# Antibody edits against ribosomal protein bS20

How can an antibody grip a helical surface crowded with positive charge? The site on small ribosomal subunit protein bS20 from Mycoplasmopsis synoviae mixes lysines and arginines with a few acidic and nonpolar side chains, so a binder faces both charge pairing and shape fitting. All structures and binding changes here are computational predictions, not observations.

Target: MANIKSKIKNISRIETARVKNAAIKSRVKKAIRKAREAILENSPKAQELVNKAHHEIGKAVSKGVMHLNKGARKSSRLDLFYNKTKTQ

Starting antibody Fv: VH: QVQLVQSGAEVKKPGASVKVSCKASGYSFLYFDIHWVRQAPGQRLEWMGWINLEKGETKYSQKFQGRVTITRDTSASTAYMELSSLRSEDTAVYYCAGQNPLYDYGFTFHYWGQGTLVTVSS VL: DIQMTQSPSTLSASVGDRVTITCRASQSISGDLAWYQQKPGKAPKLLIYDVDDLDSGVPSRFSGSGSGTEFTLTISSLQPDDFATYYCQQGKQPPLTFGQGTKVEIK

A model of the two together, with the target as the first chain:
Amino acid sequence: MANIKSKIKNISRIETARVKNAAIKSRVKKAIRKAREAILENSPKAQELVNKAHHEIGKAVSKGVMHLNKGARKSSRLDLFYNKTKTQ
Amino acid sequence: QVQLVQSGAEVKKPGASVKVSCKASGYSFLYFDIHWVRQAPGQRLEWMGWINLEKGETKYSQKFQGRVTITRDTSASTAYMELSSLRSEDTAVYYCAGQNPLYDYGFTFHYWGQGTLVTVSS
Amino acid sequence: DIQMTQSPSTLSASVGDRVTITCRASQSISGDLAWYQQKPGKAPKLLIYDVDDLDSGVPSRFSGSGSGTEFTLTISSLQPDDFATYYCQQGKQPPLTFGQGTKVEIK
Repeated sequence: MANIKSKIKNISRIETARVKNAAIKSRVKKAIRKAREAILENSPKAQELVNKAHHEIGKAVSKGVMHLNKGARKSSRLDLFYNKTKTQ
Repeated sequence: QVQLVQSGAEVKKPGASVKVSCKASGYSFLYFDIHWVRQAPGQRLEWMGWINLEKGETKYSQKFQGRVTITRDTSASTAYMELSSLRSEDTAVYYCAGQNPLYDYGFTFHYWGQGTLVTVSS
Repeated sequence: DIQMTQSPSTLSASVGDRVTITCRASQSISGDLAWYQQKPGKAPKLLIYDVDDLDSGVPSRFSGSGSGTEFTLTISSLQPDDFATYYCQQGKQPPLTFGQGTKVEIK
């Protein structure tokens, strides 16, 4: 009985990790979209949303959900988009 | 729902020019960068150039520099690609392609026009 | 210009097979790599961008991997809808360049 309950708990733990990782990826994509939308609209909240997007990227990298090089690329592309749109 | 709709097939003689249109609908036209990519029969896709629809800025592949002109008409939500001094080797399907700038696709293309066959023959 | 080379050029497979297609860049592209599917008479369809990000609506049996100069597209269990030609594309720098294609045929 204890071994069966332990195995059920392990299966639940694996499924919980998969759901959590997917949620982290989704949060990153949403944060980037919101930041890019604010940039295009010249919103006064653009900098705040860009900072939040960088935070979510950094969190995904720190938790191992996203490779360091991929996180750096996404952050760089967001900054380039912001700087190009802001100066124009 | 975003759509890119291109003008119809064209038959041209060597030395002529062709102008292919690409009408964007379903989202704000000015948010798009439009790229032009062609595919000769049985061959790989070949990038020709792009235009920023808001500012009208363009960049061309060096292979096509001097023969290709990419323009837009913001009132018609349409981009154009004109290729001059046509040769038989320019026979291909010409695609316009793009992406919604709200999404971080980099230089990859989610939206594609249906393609325009341009045939160059004597 | 960054040259993209795919292997194999043609691949024969059966429904249910695991299929792997390789794409090699002539120089590092820092993970700016996409995969497209194309069927005869149709425009290319984006499957994967940034090496391993599935585009909206693309089935989870498709996956991508790789870094630097070598990348793979994997179909974990081939389905009838997957018989098509596949292209990789680098997005690091203009001119944007595509692989020569890999045709996946029914065995």

H: and L: mark the antibody's heavy and light chains, each numbered sequentially; unprefixed residues belong to the target. Each variant is compared with the parent sequence, the best design up to that point.

Initially, CDR-H3 lies against Arg33, Arg36, Glu37 and Leu40, while H:Asp104 and light-chain aspartates pair with Lys70, Arg73, Lys74 and Arg77.

## H:Leu102 to Ile

Problem: What happens when H:Leu102, in CDR-H3, becomes its isomer Ile?

Solution: The predicted effect is positive. Leucine rests against Glu37 and Leu40; isoleucine lies against Arg33 and Glu37. Branching nearer the backbone may better fit the hydrocarbon stems of these charged residues. The edit is carried forward.

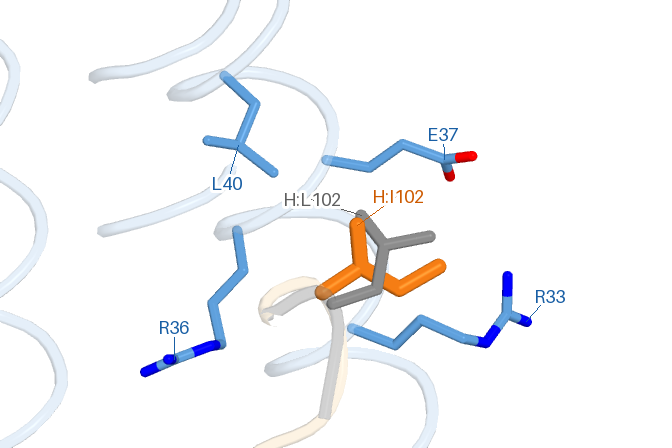
H:Leu102 to Ile near target Arg33, Arg36, Glu37 and Leu40, with the old side chain gray, the new one orange and the target's residues blue. Here and below, any dashes link polar atoms that lie close in one sampled model; a bond that most other predictions lack is treated as absent in the text.

## H:Ile102 to Glu

Problem: How does Glu fare in place of H:Ile102?

Solution: It is strongly disfavored by the calculation. Isoleucine contacts Arg33 and Glu37, but the variant cannot be placed reliably on the target. Repulsion from Glu37 is a plausible cause. Isoleucine stays.

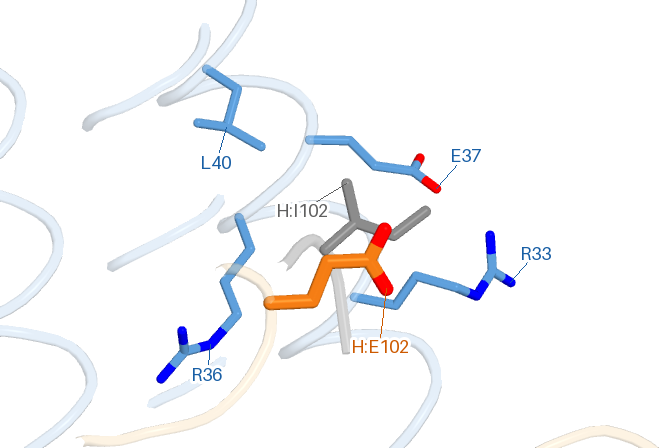
H:Ile102 to Glu beside target Arg33, Arg36, Glu37 and Leu40.

## H:Tyr27 to Arg

Problem: What follows from changing H:Tyr27, in CDR-H1, to Arg?

Solution: The variant scores about level with the parent sequence. Neither side chain makes lasting target contact, and H:Tyr31 loses its hydrogen bond to the Leu40 backbone at no evident cost. The edit is not kept.

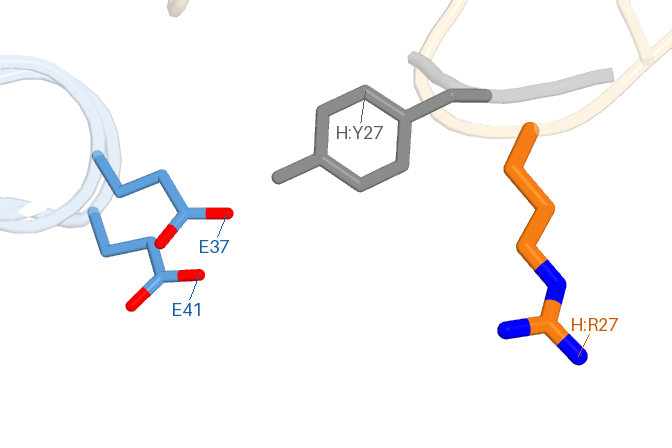
H:Tyr27 to Arg, shown with target Glu37 and Glu41.

## H:Pro101 to Thr and L:Leu54 to Ala

Problem: What do H:Pro101 to Thr (CDR-H3) and L:Leu54 to Ala (CDR-L2) do together?

Solution: The pair is computed to be unfavorable and is dropped. Threonine keeps proline's backbone hydrogen bond to Arg36 but loses its packing against Leu40 and Phe81. L:Ala54 only grazes Lys29, as leucine does, and H:Tyr31 moves its hydrogen bond to Glu41. Lost nonpolar contact may be responsible, though neither edit is isolated.

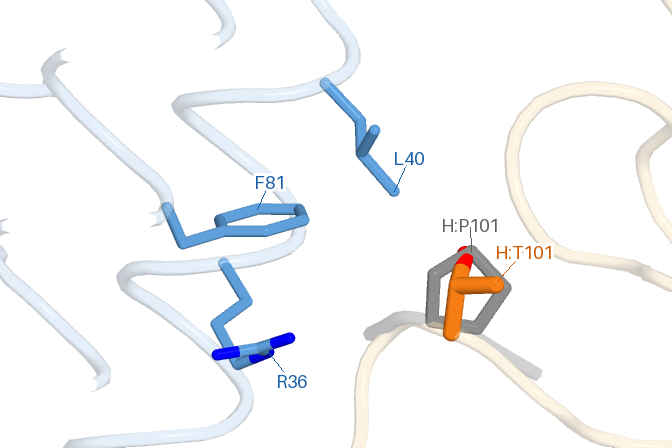
H:Pro101 to Thr with target Arg36, Leu40 and Phe81.

## H:Ile102 to Gln and L:Leu54 to Asp

Problem: How does H:Ile102 to Gln perform alongside L:Leu54 to Asp?

Solution: This variant underperforms in silico. Glutamine retains the Glu37 contact but loses Arg33, while L:Asp54 turns a glancing contact with Lys29 into a salt bridge and a backbone hydrogen bond. A polar residue at H:102 may cost more than these bonds return, but the effects cannot be separated. Neither edit is kept.

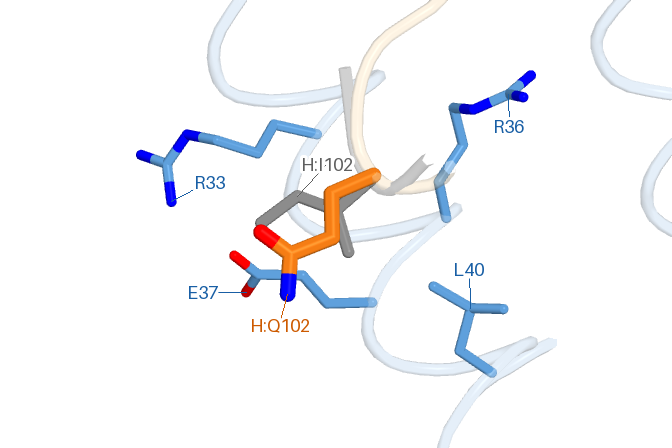
H:Ile102 to Gln near target Arg33, Arg36, Glu37 and Leu40.

## L:Asp53 to Lys

Problem: What is the effect of turning L:Asp53, in CDR-L2, into Lys?

Solution: The predicted effect is sharply negative. Aspartate touches Lys29 and forms salt bridges with Lys70 and Lys74; with lysine, no dependable binding arrangement emerges. The reversal probably replaces attraction with repulsion, and the aspartate remains.

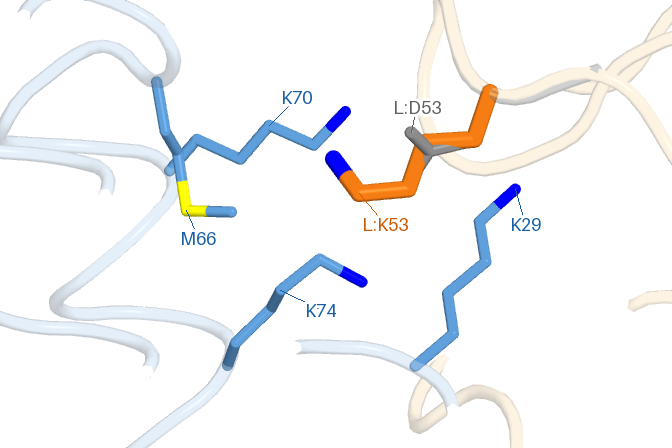
L:Asp53 to Lys, overlaid on the parent sequence's pose, with target Lys29, Met66, Lys70 and Lys74.

## H:Tyr31 to Arg and L:Tyr49 to Leu

Problem: What comes of combining H:Tyr31 to Arg (CDR-H1) with L:Tyr49 to Leu (framework)?

Solution: The variant scores far below the parent sequence and is discarded. H:Tyr31's packing and hydrogen bond with Leu40 give way to a faint Glu37 contact, and L:49 no longer brushes Lys29. H:Asp104 gains contact with Arg36, but both it and L:Asp50 lose their salt bridges to Arg77, suggesting a wider shift of the interface.

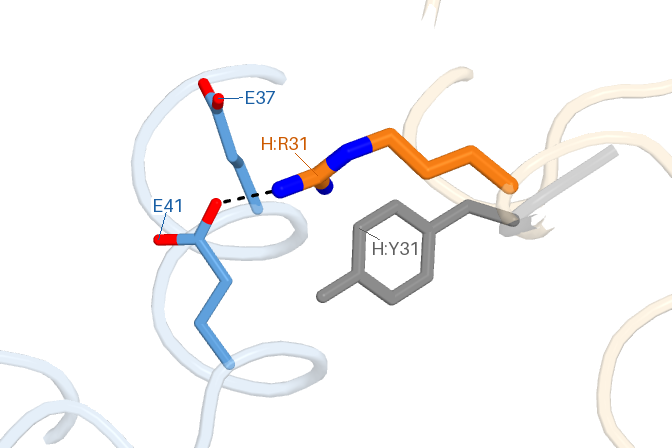
H:Tyr31 to Arg near target Glu37 and Glu41, with the old binder overlaid on the new pose.

## L:Asp32 to Asn and L:Asp50 to Arg

Problem: What results from L:Asp32 to Asn (CDR-L1) plus L:Asp50 to Arg (CDR-L2)?

Solution: The calculation heavily disfavors the pair. In the parent sequence both aspartates bridge to Arg77, and L:Asp50 also to Lys74; the variant's placement is uncertain. Neutralizing one charge and reversing the other likely spoils the match to this basic patch. Both aspartates stay.

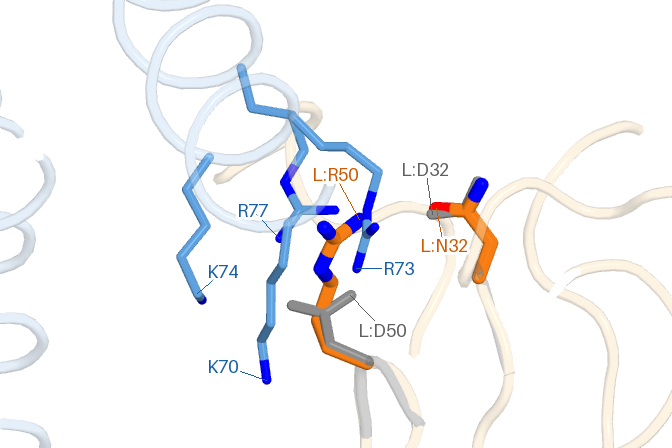
L:Asp32 to Asn and L:Asp50 to Arg, overlaid on the parent sequence's pose, with target Lys70, Arg73, Lys74 and Arg77.

## H:Tyr103 to Leu

Problem: How does Leu compare with H:Tyr103 in CDR-H3?

Solution: Leucine underperforms badly in silico and is not kept. Tyrosine lies against Arg33, whereas leucine merely skims Arg36. H:Ile102 gains a backbone hydrogen bond to Arg36, but H:Asp104 and L:Asp50 both release Arg77. An aromatic ring can stack with arginine as leucine cannot, which may help position the loop.

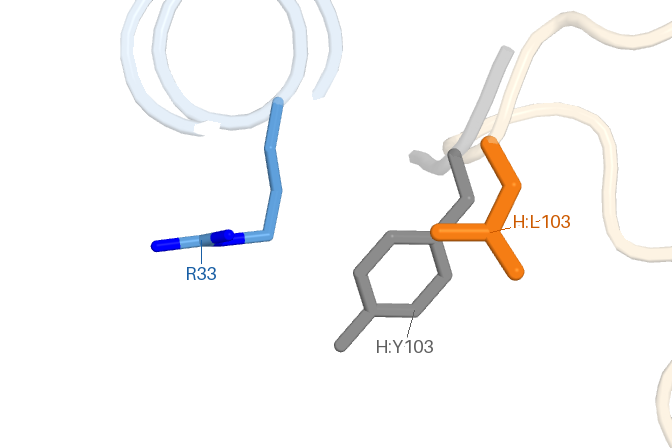
H:Tyr103 to Leu beside target Arg33.

## H:Pro101 to Ile

Problem: What does replacing H:Pro101 with Ile do?

Solution: The edit is computed to be unfavorable and is dropped. The Arg36 hydrogen bond and Leu40 contact survive, but Phe81 is lost. H:Asp104 also trades a salt bridge with Arg36 for packing against it and a backbone hydrogen bond with Lys74. Like threonine, isoleucine branches near the backbone, a shape that may keep it from Phe81.

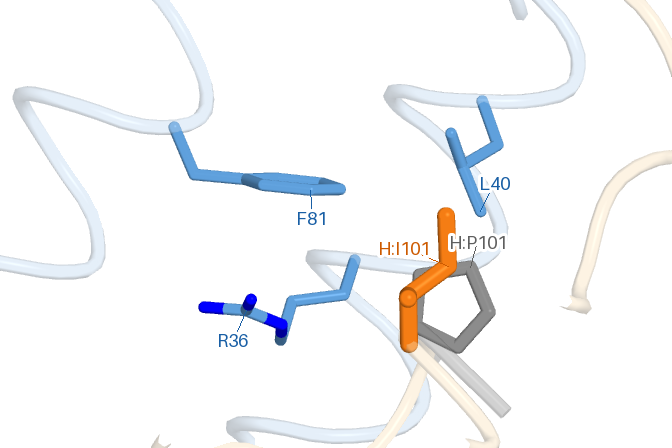
H:Pro101 to Ile with target Arg36, Leu40 and Phe81.

## H:Asn100 to Leu and H:Pro101 to Leu

Problem: What happens when CDR-H3 neighbors H:Asn100 and H:Pro101 both become Leu?

Solution: The pair is favored by the calculation, and both edits join the parent sequence. H:Leu101 preserves proline's contacts with Arg36, Leu40 and Phe81, while H:100 stays clear of the target. H:Tyr31's hydrogen bond to Leu40 and H:Asp104's salt bridge to Arg36 disappear. The contacts do not explain the gain, and neither edit can be credited alone.

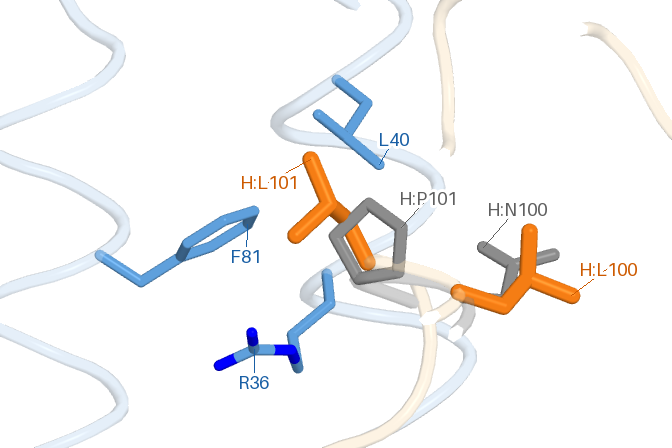
H:Asn100 to Leu and H:Pro101 to Leu near target Arg36, Leu40 and Phe81.

## L:Tyr49 to Pro

Problem: How does the framework edit L:Tyr49 to Pro fare?

Solution: The predicted effect is roughly neutral, and tyrosine stays. A marginal Lys29 contact vanishes. H:Tyr31 engages Glu41, and H:Tyr103 exchanges Arg33 packing for a backbone hydrogen bond to Arg36. L:Gly31 lets go of Arg73 and H:Asp104 of Arg77, although L:Asp50 holds on. Gains and losses may cancel.

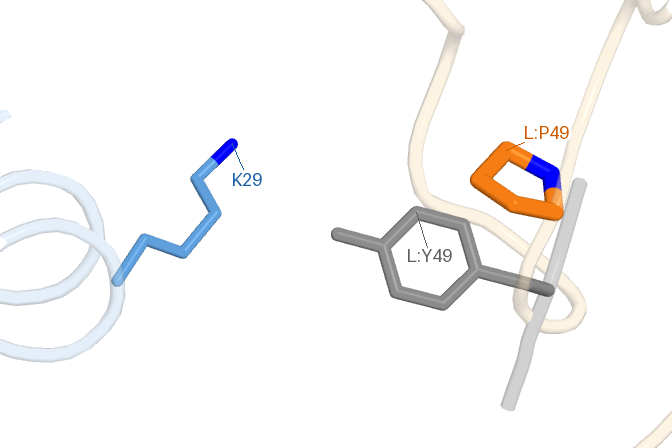
L:Tyr49 to Pro beside target Lys29.

## H:Glu54 to Arg

Problem: What follows when H:Glu54, in CDR-H2, becomes Arg?

Solution: The variant outperforms the parent sequence in silico and replaces it. Glutamate has no stable target contact, but arginine reaches Leu40, and neighboring H:Lys55 gains a hydrogen bond to the Lys84 backbone. H:Ile102 loses Arg33. The benefit may come from arginine's long stem extending the interface, since no new salt bridge appears.

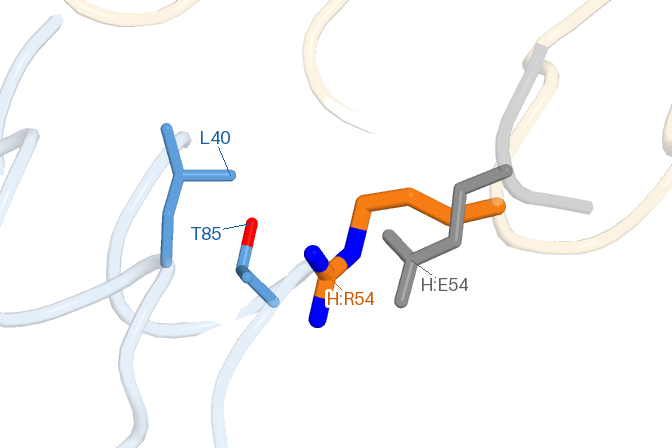
H:Glu54 to Arg with target Leu40 and Thr85.

## H:Tyr31 to Arg and L:Gly31 to Ser

Problem: What is the result of H:Tyr31 to Arg together with L:Gly31 to Ser (CDR-L1)?

Solution: The predicted effect is negative, and neither edit is retained. H:Arg31 swaps Leu40 packing for a salt bridge with Glu41. L:Ser31 lacks glycine's backbone hydrogen bond to Arg73 and just brushes Lys70. L:Asp53 gains a bridge to Lys29, but L:Asp50 loses Arg73 and Arg77, and H:Asp104 loses Arg77. The new bridges apparently fail to compensate.

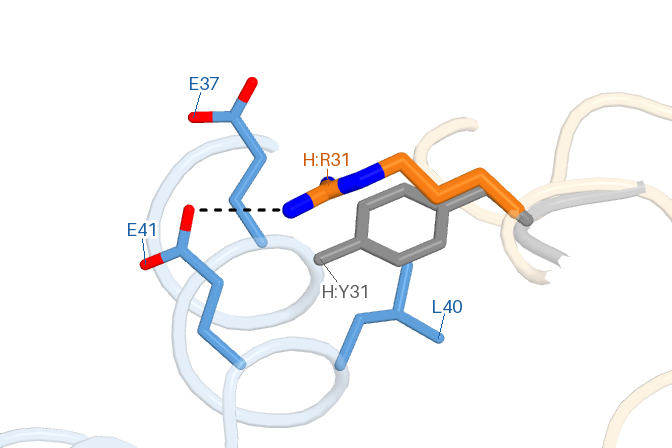
H:Tyr31 to Arg near target Glu37, Leu40 and Glu41.

## H:Tyr103 to Glu

Problem: How does Glu perform in place of H:Tyr103?

Solution: It scores about the same as the parent sequence, which is retained. Packing against Arg33 becomes a salt bridge with it. H:Ile102 also regains Arg33, H:Asp104 bridges to Arg36, and H:Tyr27 hydrogen-bonds to Glu37, without net benefit. Arg33 seems to accept either a ring or an acid, and leucine offers neither.

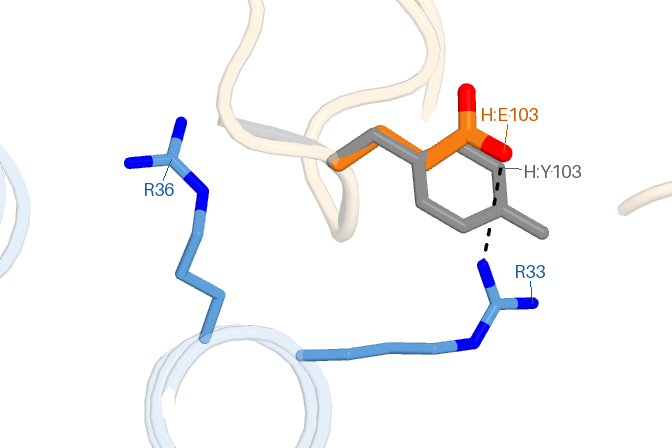
H:Tyr103 to Glu beside target Arg33 and Arg36.

## What this target wants from a binder

The best design carries H:Glu54 to Arg, H:Asn100 to Leu, H:Pro101 to Leu and H:Leu102 to Ile. It scores far above the starting antibody in the calculation, with a confidently predicted interface.

Final sequence: VH: QVQLVQSGAEVKKPGASVKVSCKASGYSFLYFDIHWVRQAPGQRLEWMGWINLRKGETKYSQKFQGRVTITRDTSASTAYMELSSLRSEDTAVYYCAGQLLIYDYGFTFHYWGQGTLVTVSS VL: DIQMTQSPSTLSASVGDRVTITCRASQSISGDLAWYQQKPGKAPKLLIYDVDDLDSGVPSRFSGSGSGTEFTLTISSLQPDDFATYYCQQGKQPPLTFGQGTKVEIK

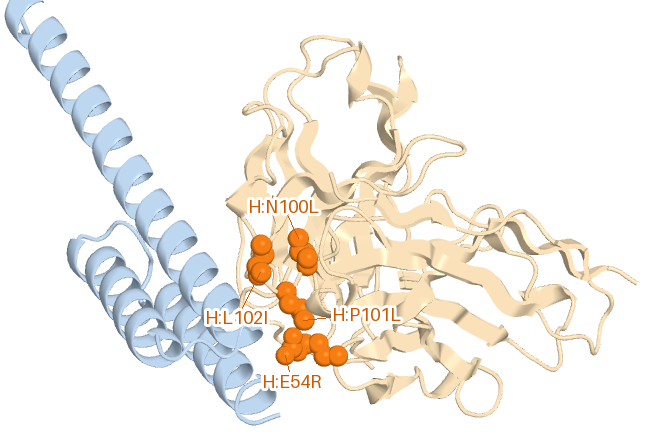
The final complex, with the target pale blue, the binder pale orange and side chains that differ from the start as orange spheres.

The predictions favor acids facing the basic patch of Lys70, Arg73, Lys74 and Arg77: L:Asp32, L:Asp50, L:Asp52, L:Asp53 and H:Asp104, supported by L:Gly31's backbone hydrogen bond. Around Leu40 they favor packing by H:Tyr31, H:Arg54 and H:Leu101, which also reaches Phe81 and, in the design tested, comes paired with H:Leu100. Isoleucine suits H:102 beside Glu37, and tyrosine or glutamate suits H:103 beside Arg33.

They argue against positive charge at L:50 or L:53, polar residues at H:102, threonine or isoleucine at H:101, leucine at H:103 and arginine at H:31, though several of these appear only in paired edits. Every variant in which both H:Asp104 and L:Asp50 release Arg77 is disfavored, even when new bonds form elsewhere.